We began with a 75-residue helical minibinder, modelled against the beta sheet and neighbouring loops of small ribosomal subunit protein bS6 from Chloroflexota.

The starting design was: NKKIEKLLEELIKLGKKYGEDSEEVKNIIEAGKKAESVIDFFMAFAAYLYNKNPKGREEFEKLFKEYLKEIRKQQ

The target was: MRDYELTFIVRILPSDEEVNQAIDQVISFIELGENGVVKSVDRKIFGRRRLAYQIEGQREGHYVFIRAAINPEHIDELETELKLFDSVLRYLLVHDEGPVKASERNR

Here is the predicted structure of the unmutated complex.
């Protein structure tokens, strides 16, 4: 497993409990099939903020930072799940190793 | 503060390098100049590079790692 930092934006939802449920779902995507281990979750550095570029009519969102160890072979599936999850407006996934070759990642 | 401003300038240069002929990149850069939050600009630009121009992804990730390091120093 390799160390990754995932930053994502949760849309505005009716309650803080629903935001926490969305975060838990992202954690589940990371850890599915024992392919990842979440090390930390941070909602405090930025919190709820105005978006510089509106997404789907959303002007604000909740920023969440996750540090996790993730199996590199799981990354494509994880990104697919994040892209499909309606509660996540944007994400950015960064790893500490060099770029994965396209033939190894996107086959 | 000043370090973050330099990182933002470098991100704008990166966007022009890899997406100058894209209307989407031009719109993202214009929104970023008006942004109250640098993180929002990084996140908007990530969506473009990750989906449409992977060649710039490595350089973008280096800038974002430096940005996160600076933000954590302020915490």
């Amino acid at each position: 497993m390799r160390d990754y930092e995932l930053t994502f934006i949760v849309r505005i939802l009716p309650s803080d409990e629903e935001v926490n449920q969305a975060i838990d779902q992202v954690i589940s995507f990371i850890e599915l099939g024992e392919n990842g281990v979440v090390k930390s979750v941070d909602r405090k550095i930025f919190g709820r903020r105005r978006l510089a570029y509106q997404i789907e009519g959303q002007r604000e969102g909740h920023y969440v930072f996750i540090r996790a160890a993730i199996n590199p072979e799981h990354i494509d599936e994880l990104e697919t799940e994040l892209k499909l999850f309606d509660s996540v407006l944007r994400y950015l996934l960064v790893h500490d190793e060099g770029p994965v070759k396209a033939s190894e990642r996107n086959r | 503060n000043k370090k973050i401003e330099k990182l933002l300038e470098e991100l704008i240069k990166l966007g022009k390098k890899y997406g100058e002929d894209s209307e989407e990149v031009k719109n993202i850069i214009e929104a970023g100049k008006k942004a109250e939050s640098v993180i929002d600009f990084f996140m908007a630009f990530a969506a473009y590079l990750y989906n449409k121009n992977p060649k710039g992804r490595e350089e973008f990730e280096k800038l974002f790692k430096e940005y996160l390091k600076e933000i954590r120093k302020q915490q």

Helices 3 and 4 formed most of the interface. The binder's M43 sat among target T7, I9, Y63 and R90 through L92, while its F60 and F64 covered target L92. Its I39, Y67 and I71 gathered around target F46, and its D40 hydrogen-bonded to target Y63 and the A52 backbone. Every structure and binding change here was computed, not measured. Each trial edited the best design so far, which we'll call the template.

Trial 1 made M43K/A44I/A46G/I71V, and the binder was predicted to bind worse. It could not be placed reliably, leaving no new contacts to inspect. Putting a charged lysine into methionine's largely nonpolar site was a plausible cause, though no edit was isolated.

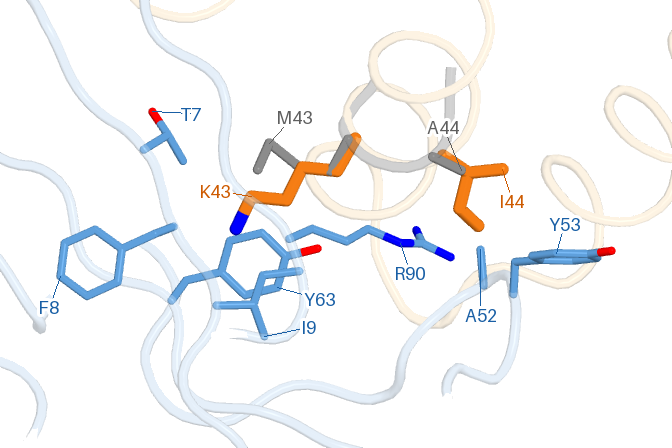
M43K/A44I, laid onto the earlier pose near target T7, I9, Y53 and R90, with old side chains gray, new ones orange and target residues blue. Throughout, dashed lines are the polar contacts of just the one model drawn; the text follows the consensus of the predictions, so the two can differ.

Trial 2 compared A47N/K65R with the template, and the computed outcome was positive for binding. Asparagine reached target R90, where alanine had made no lasting contact. Arginine stayed against target V94 and traded a hydrogen bond to the H95 backbone for contact with E97. Extra reach may have helped at either position. We kept both edits.

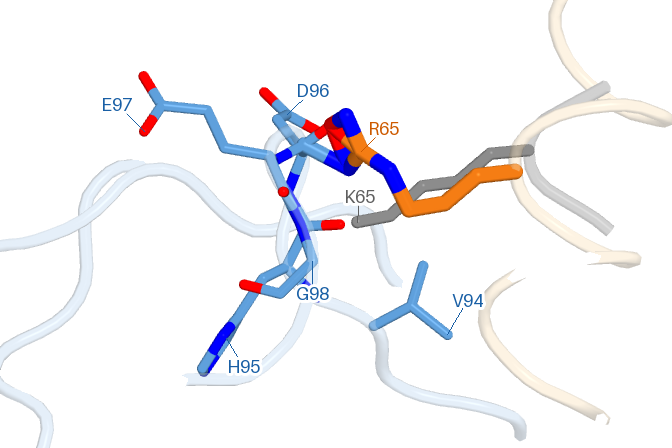
K65R beside target V94, H95 and E97.

In trial 3, E36G/S37N/A46G/R72K was a predicted gain. Binder N37 added a hydrogen bond to the target's R50 backbone. Lysine preserved the salt bridge to target E5 without arginine's close approach to target R67, perhaps easing repulsion. Both glycines only grazed the target, and binder D40 lost a salt bridge to target R49. All four edits went forward.

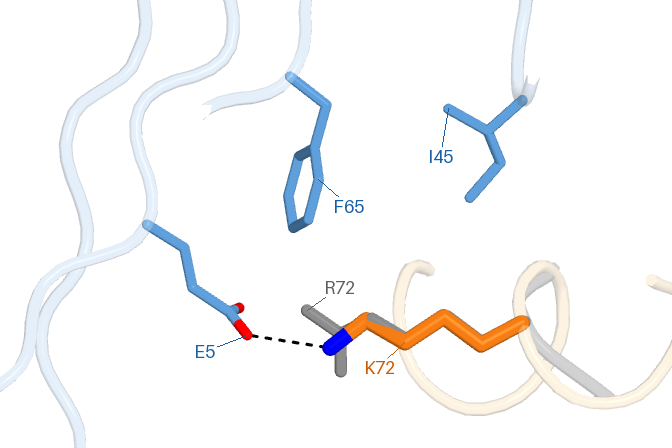
R72K beside target E5, I45 and F65.

Trial 4, I39V/Y50K: a worse binder, by prediction. Valine held target F46 and Y63 but no longer reached R49. Tyrosine had lain against target Y91 and L92 and hydrogen-bonded to the L93 backbone, whereas lysine paired with target E79. Binder R57 lost that same partner, so the new salt bridge may merely have replaced an old one.

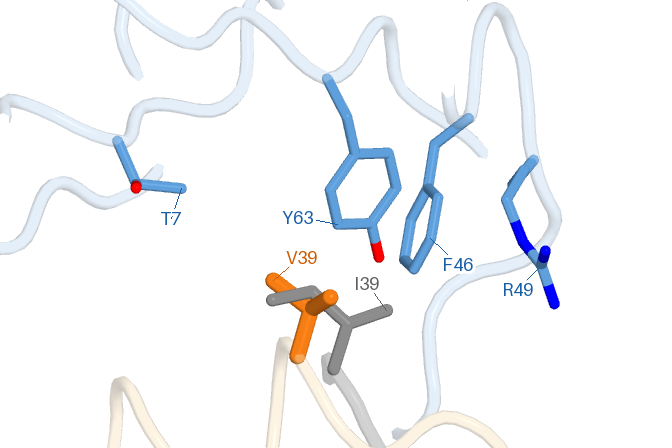
I39V among target F46, R49 and Y63.

With E24V/N27I/A44D/E61M in trial 5, the binder was expected to bind less well. Aspartate engaged target Y53 and R90, and methionine added contact with target H95. However, binder positions 24 and 27 let go of target Y53, and binder Y50 left target Y91 and L92. These mixed changes offered no clear explanation.

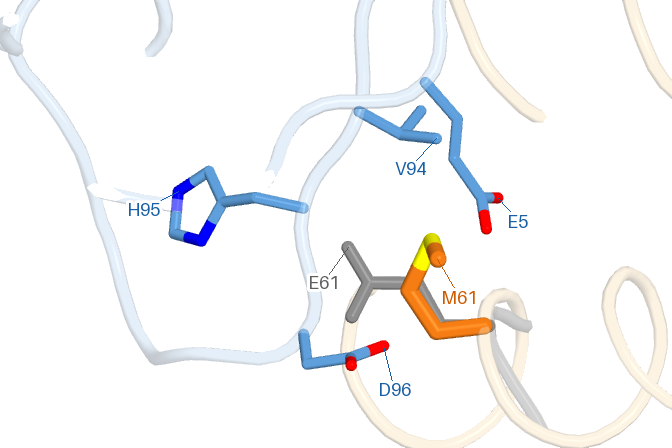
E61M near target V94 and H95, with the old binder laid onto the new pose.

Trial 6 set I28W/D40V/M43R/R65N against the template, and the computed result was strongly negative. No dependable pose emerged. Valine could not reproduce aspartate's side-chain hydrogen bonds to target A52 and Y63, and arginine again put charge into methionine's site. Either could have disrupted the interface, as could the accompanying edits.

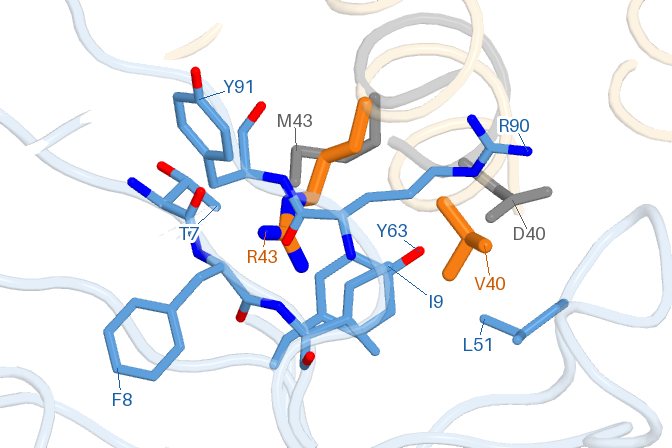
M43R/D40V, laid onto the earlier pose near target I9, L51, Y63 and R90.

In trial 7, I29Y/Y67E was a large predicted loss, also without a trustworthy pose. Binder Y67 had rested on target F46, and glutamate was probably a poor partner for that ring. Binder I29 had no regular target contact, but a bulky replacement might have disturbed the binder's own fold.

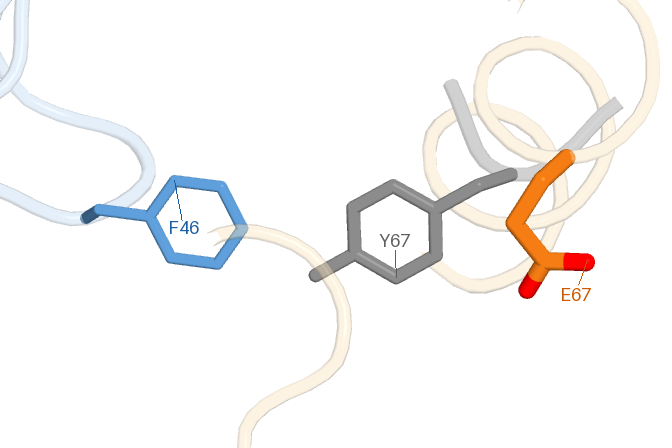
Y67E beside target F46.

Trial 8, R57N/I71L: a far worse binder in the prediction. Asparagine gave up the salt bridge to target E79 and found nothing in exchange. Leucine, branched differently from isoleucine, retained target F46 but lost I45. Binder Y50 and R65 also lost packing along the target's sheet, suggesting effects beyond the edited sites.

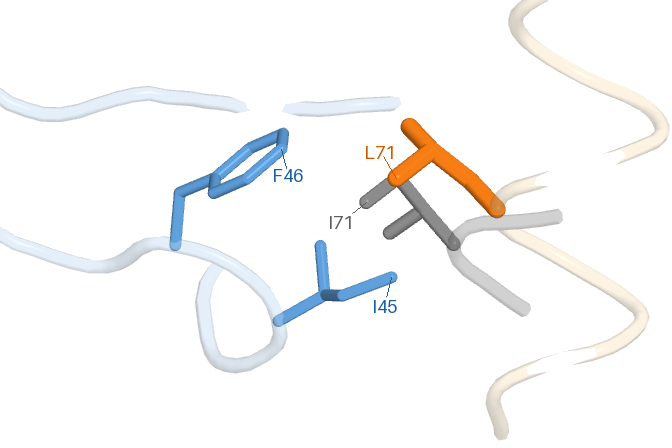
I71L beside target I45 and F46.

When trial 9 made F60M/I71L, weaker binding was predicted. Methionine still touched target L92, as phenylalanine had. Leucine again lost target I45, and binder Y67 came away from target F46. That repetition cast suspicion on leucine, although it was never tested alone.

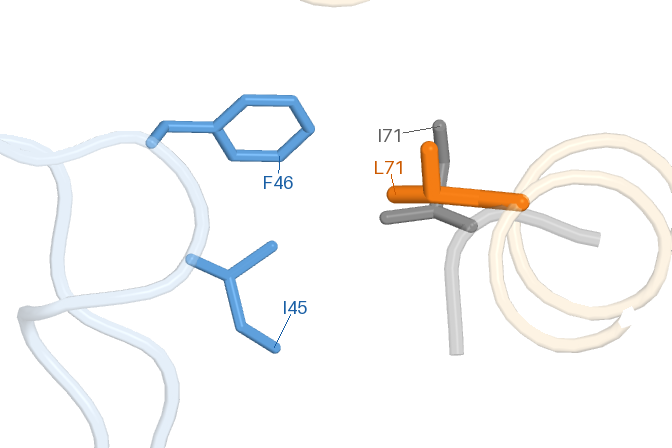
I71L with the target's I45 and F46.

For N51K/R57F in trial 10, the computed comparison was positive. Binder position 51 made no consistent contact before or after. Phenylalanine exchanged the salt bridge with target E79 for packing on L92, which binder Y50 vacated, while binder N37 gained a hydrogen bond to target Y63. The salt bridge thus seemed dispensable when nonpolar contact replaced it. Both edits entered the template.

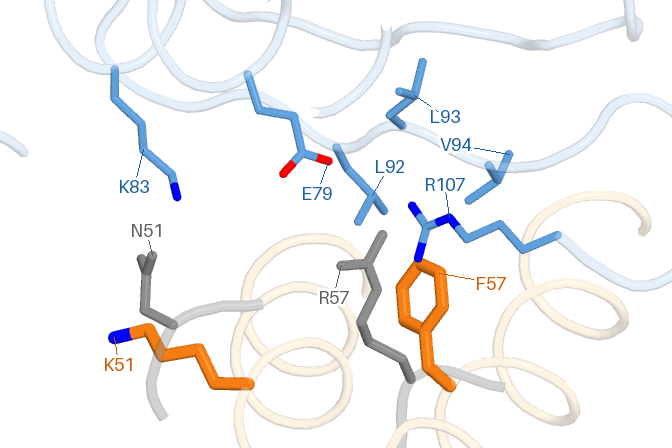
R57F/N51K near target E79, K83 and L92.

In trial 11, A44L/N53S/L68V/I71V was a gain for modelled binding. Binder L44 settled against target Y53 and R90, which alanine had only brushed. Binder V68 kept target F65 but released E5, and binder V71 kept target F46 while swapping F65 for I45. Valine shares isoleucine's branching near the backbone, which may have suited that loop. Serine made no persistent contact. We carried all four forward.

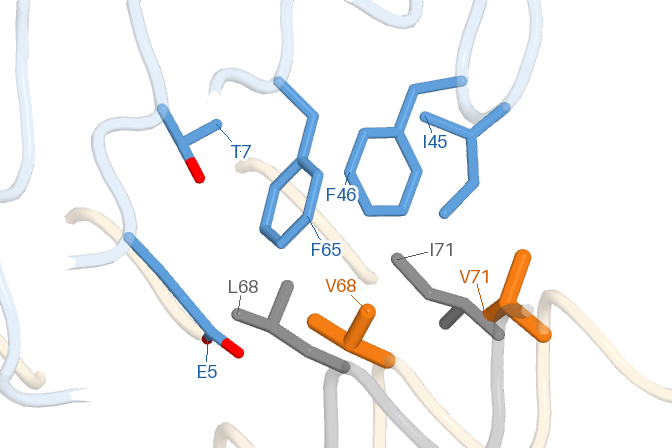
I71V/L68V near target E5, I45, F46 and F65.

Trial 12, N37L/I39V/F60V/Y67A: a much poorer predicted binder, with no reliable placement. Leucine lacked the amide that had suited hydrogen bonding to target R50 and Y63. The other edits all shrank side chains covering target F46 or L92, so several anchors probably weakened together.

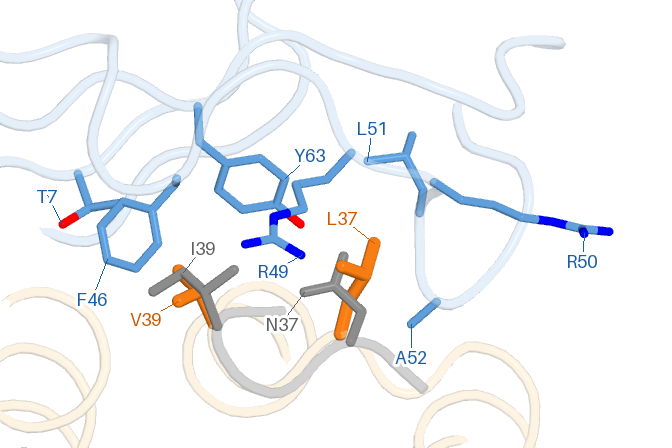
N37L/I39V near target F46, R49, R50 and Y63.

With N27D/I39V/F41M in trial 13, the binder was predicted to bind better. Binder D27 gained a hydrogen bond through its backbone to target Y53, valine preserved contact with target F46 and Y63, and binder position 41 stayed out of steady contact. Having appeared in two losing combinations, I39V was evidently tolerable in this one. All three edits were kept.

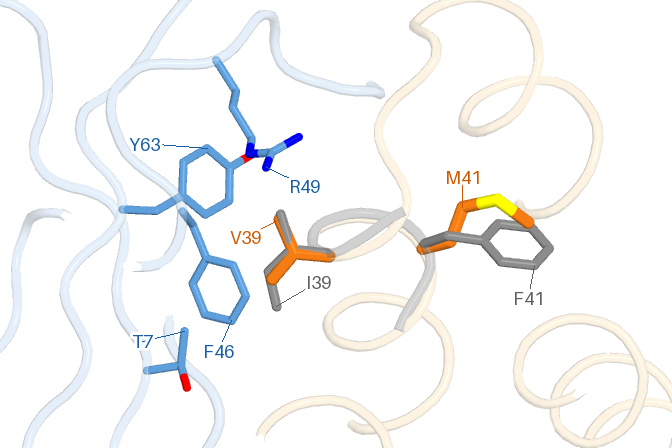
I39V/F41M with target T7, F46, R49 and Y63.

Trial 14 weighed I28Y/A35L/Y50N against the template, and the computed outcome was negative. The larger side chains made fuller contact, tyrosine with target Y53 and leucine with target R50 and A52. But binder position 50 lost target R107, and binder E61 lost packing on target H95. Those losses may have outweighed the additions.

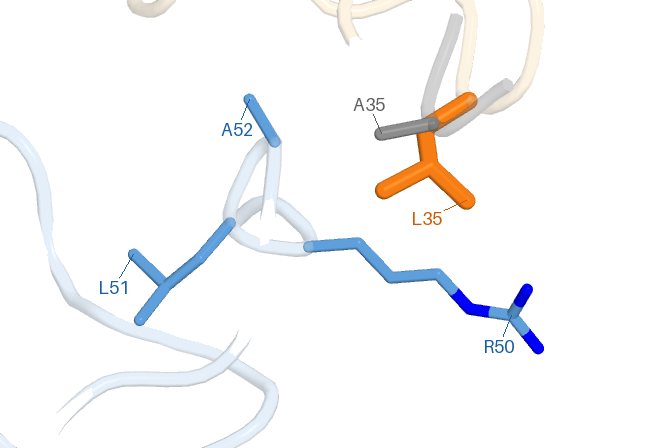
A35L beside target R50, L51 and A52.

In trial 15, N37Q/L44M was a predicted loss. Glutamine, one carbon longer, hydrogen-bonded to target R49 instead of R50 and Y63. Methionine kept target Y53 but exchanged R90 for A52, and binder D40 lost its salt bridge to target R90. Similar chemistry apparently could not substitute for matching length and shape.

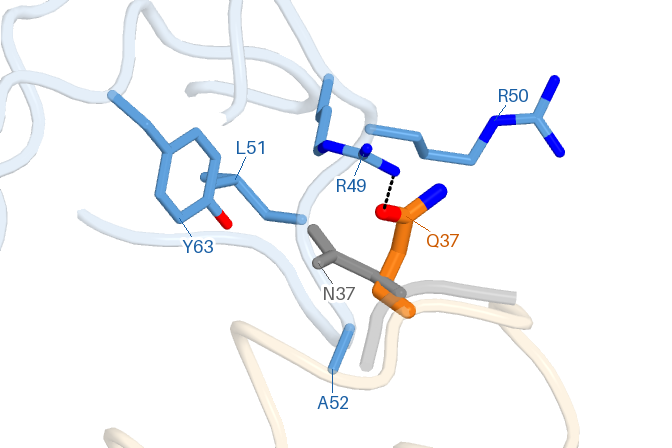
N37Q near target R49, R50 and Y63.

Trial 16, F57E/R65N: a far weaker binder, as modelled. Glutamate abandoned phenylalanine's contact with target L92 and brought negative charge to a position once paired with target E79. Asparagine retained the hydrogen bond to the target's H95 backbone but fell short of D96 and E97. Lost nonpolar cover and lost reach probably both mattered.

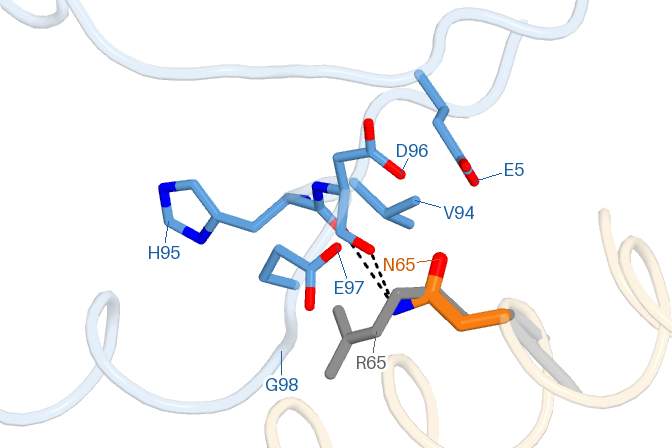
R65N beside target H95, D96 and E97.

The best design overall came from trial 13 and combined the edits of trials 2, 3, 10, 11 and 13. It had a confidently modelled interface and was predicted to bind far better than the start.

Its sequence was: NKKIEKLLEELIKLGKKYGEDSEEVKDIIEAGKKAGNVVDMFMLFGNYLYKKSPKGFEEFEKLFREYVKEVKKQQ

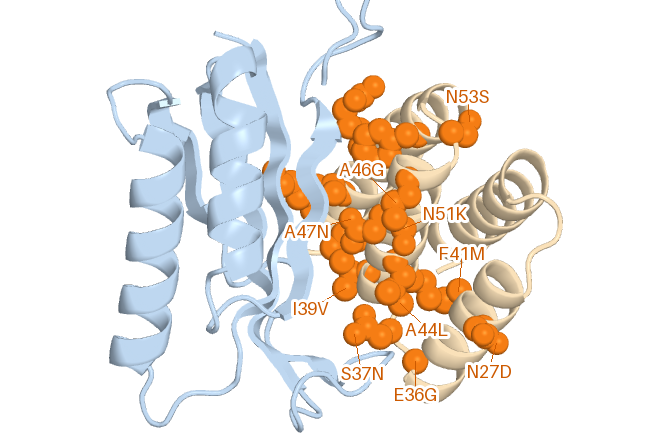
The final complex, with the target pale blue, the binder pale orange and side chains changed from the start as orange spheres.

So what did this target want? Since edits always came in groups, the preferences remained inferences. The predictions favored nonpolar cover over the sheet: binder M43 at the centre, with its F57, F60 and F64 on target L92. Around target I45, F46 and F65, they favored valine or isoleucine at binder positions 39 and 71, valine at 68 and an aromatic ring at 67. Binder L44 suited target Y53 and R90.

At the rim, they favored polar side chains of fitting length: binder N37 and D40 for the target's R50–A52 backbone and Y63, binder N47 for the target's Y91 backbone, and a long binder R65 for target H95–E97. They disfavored combinations that put positive charge at binder position 43, removed the rings at 50, 60 or 67, placed leucine at 71, or left 57 and 65 with shorter polar side chains.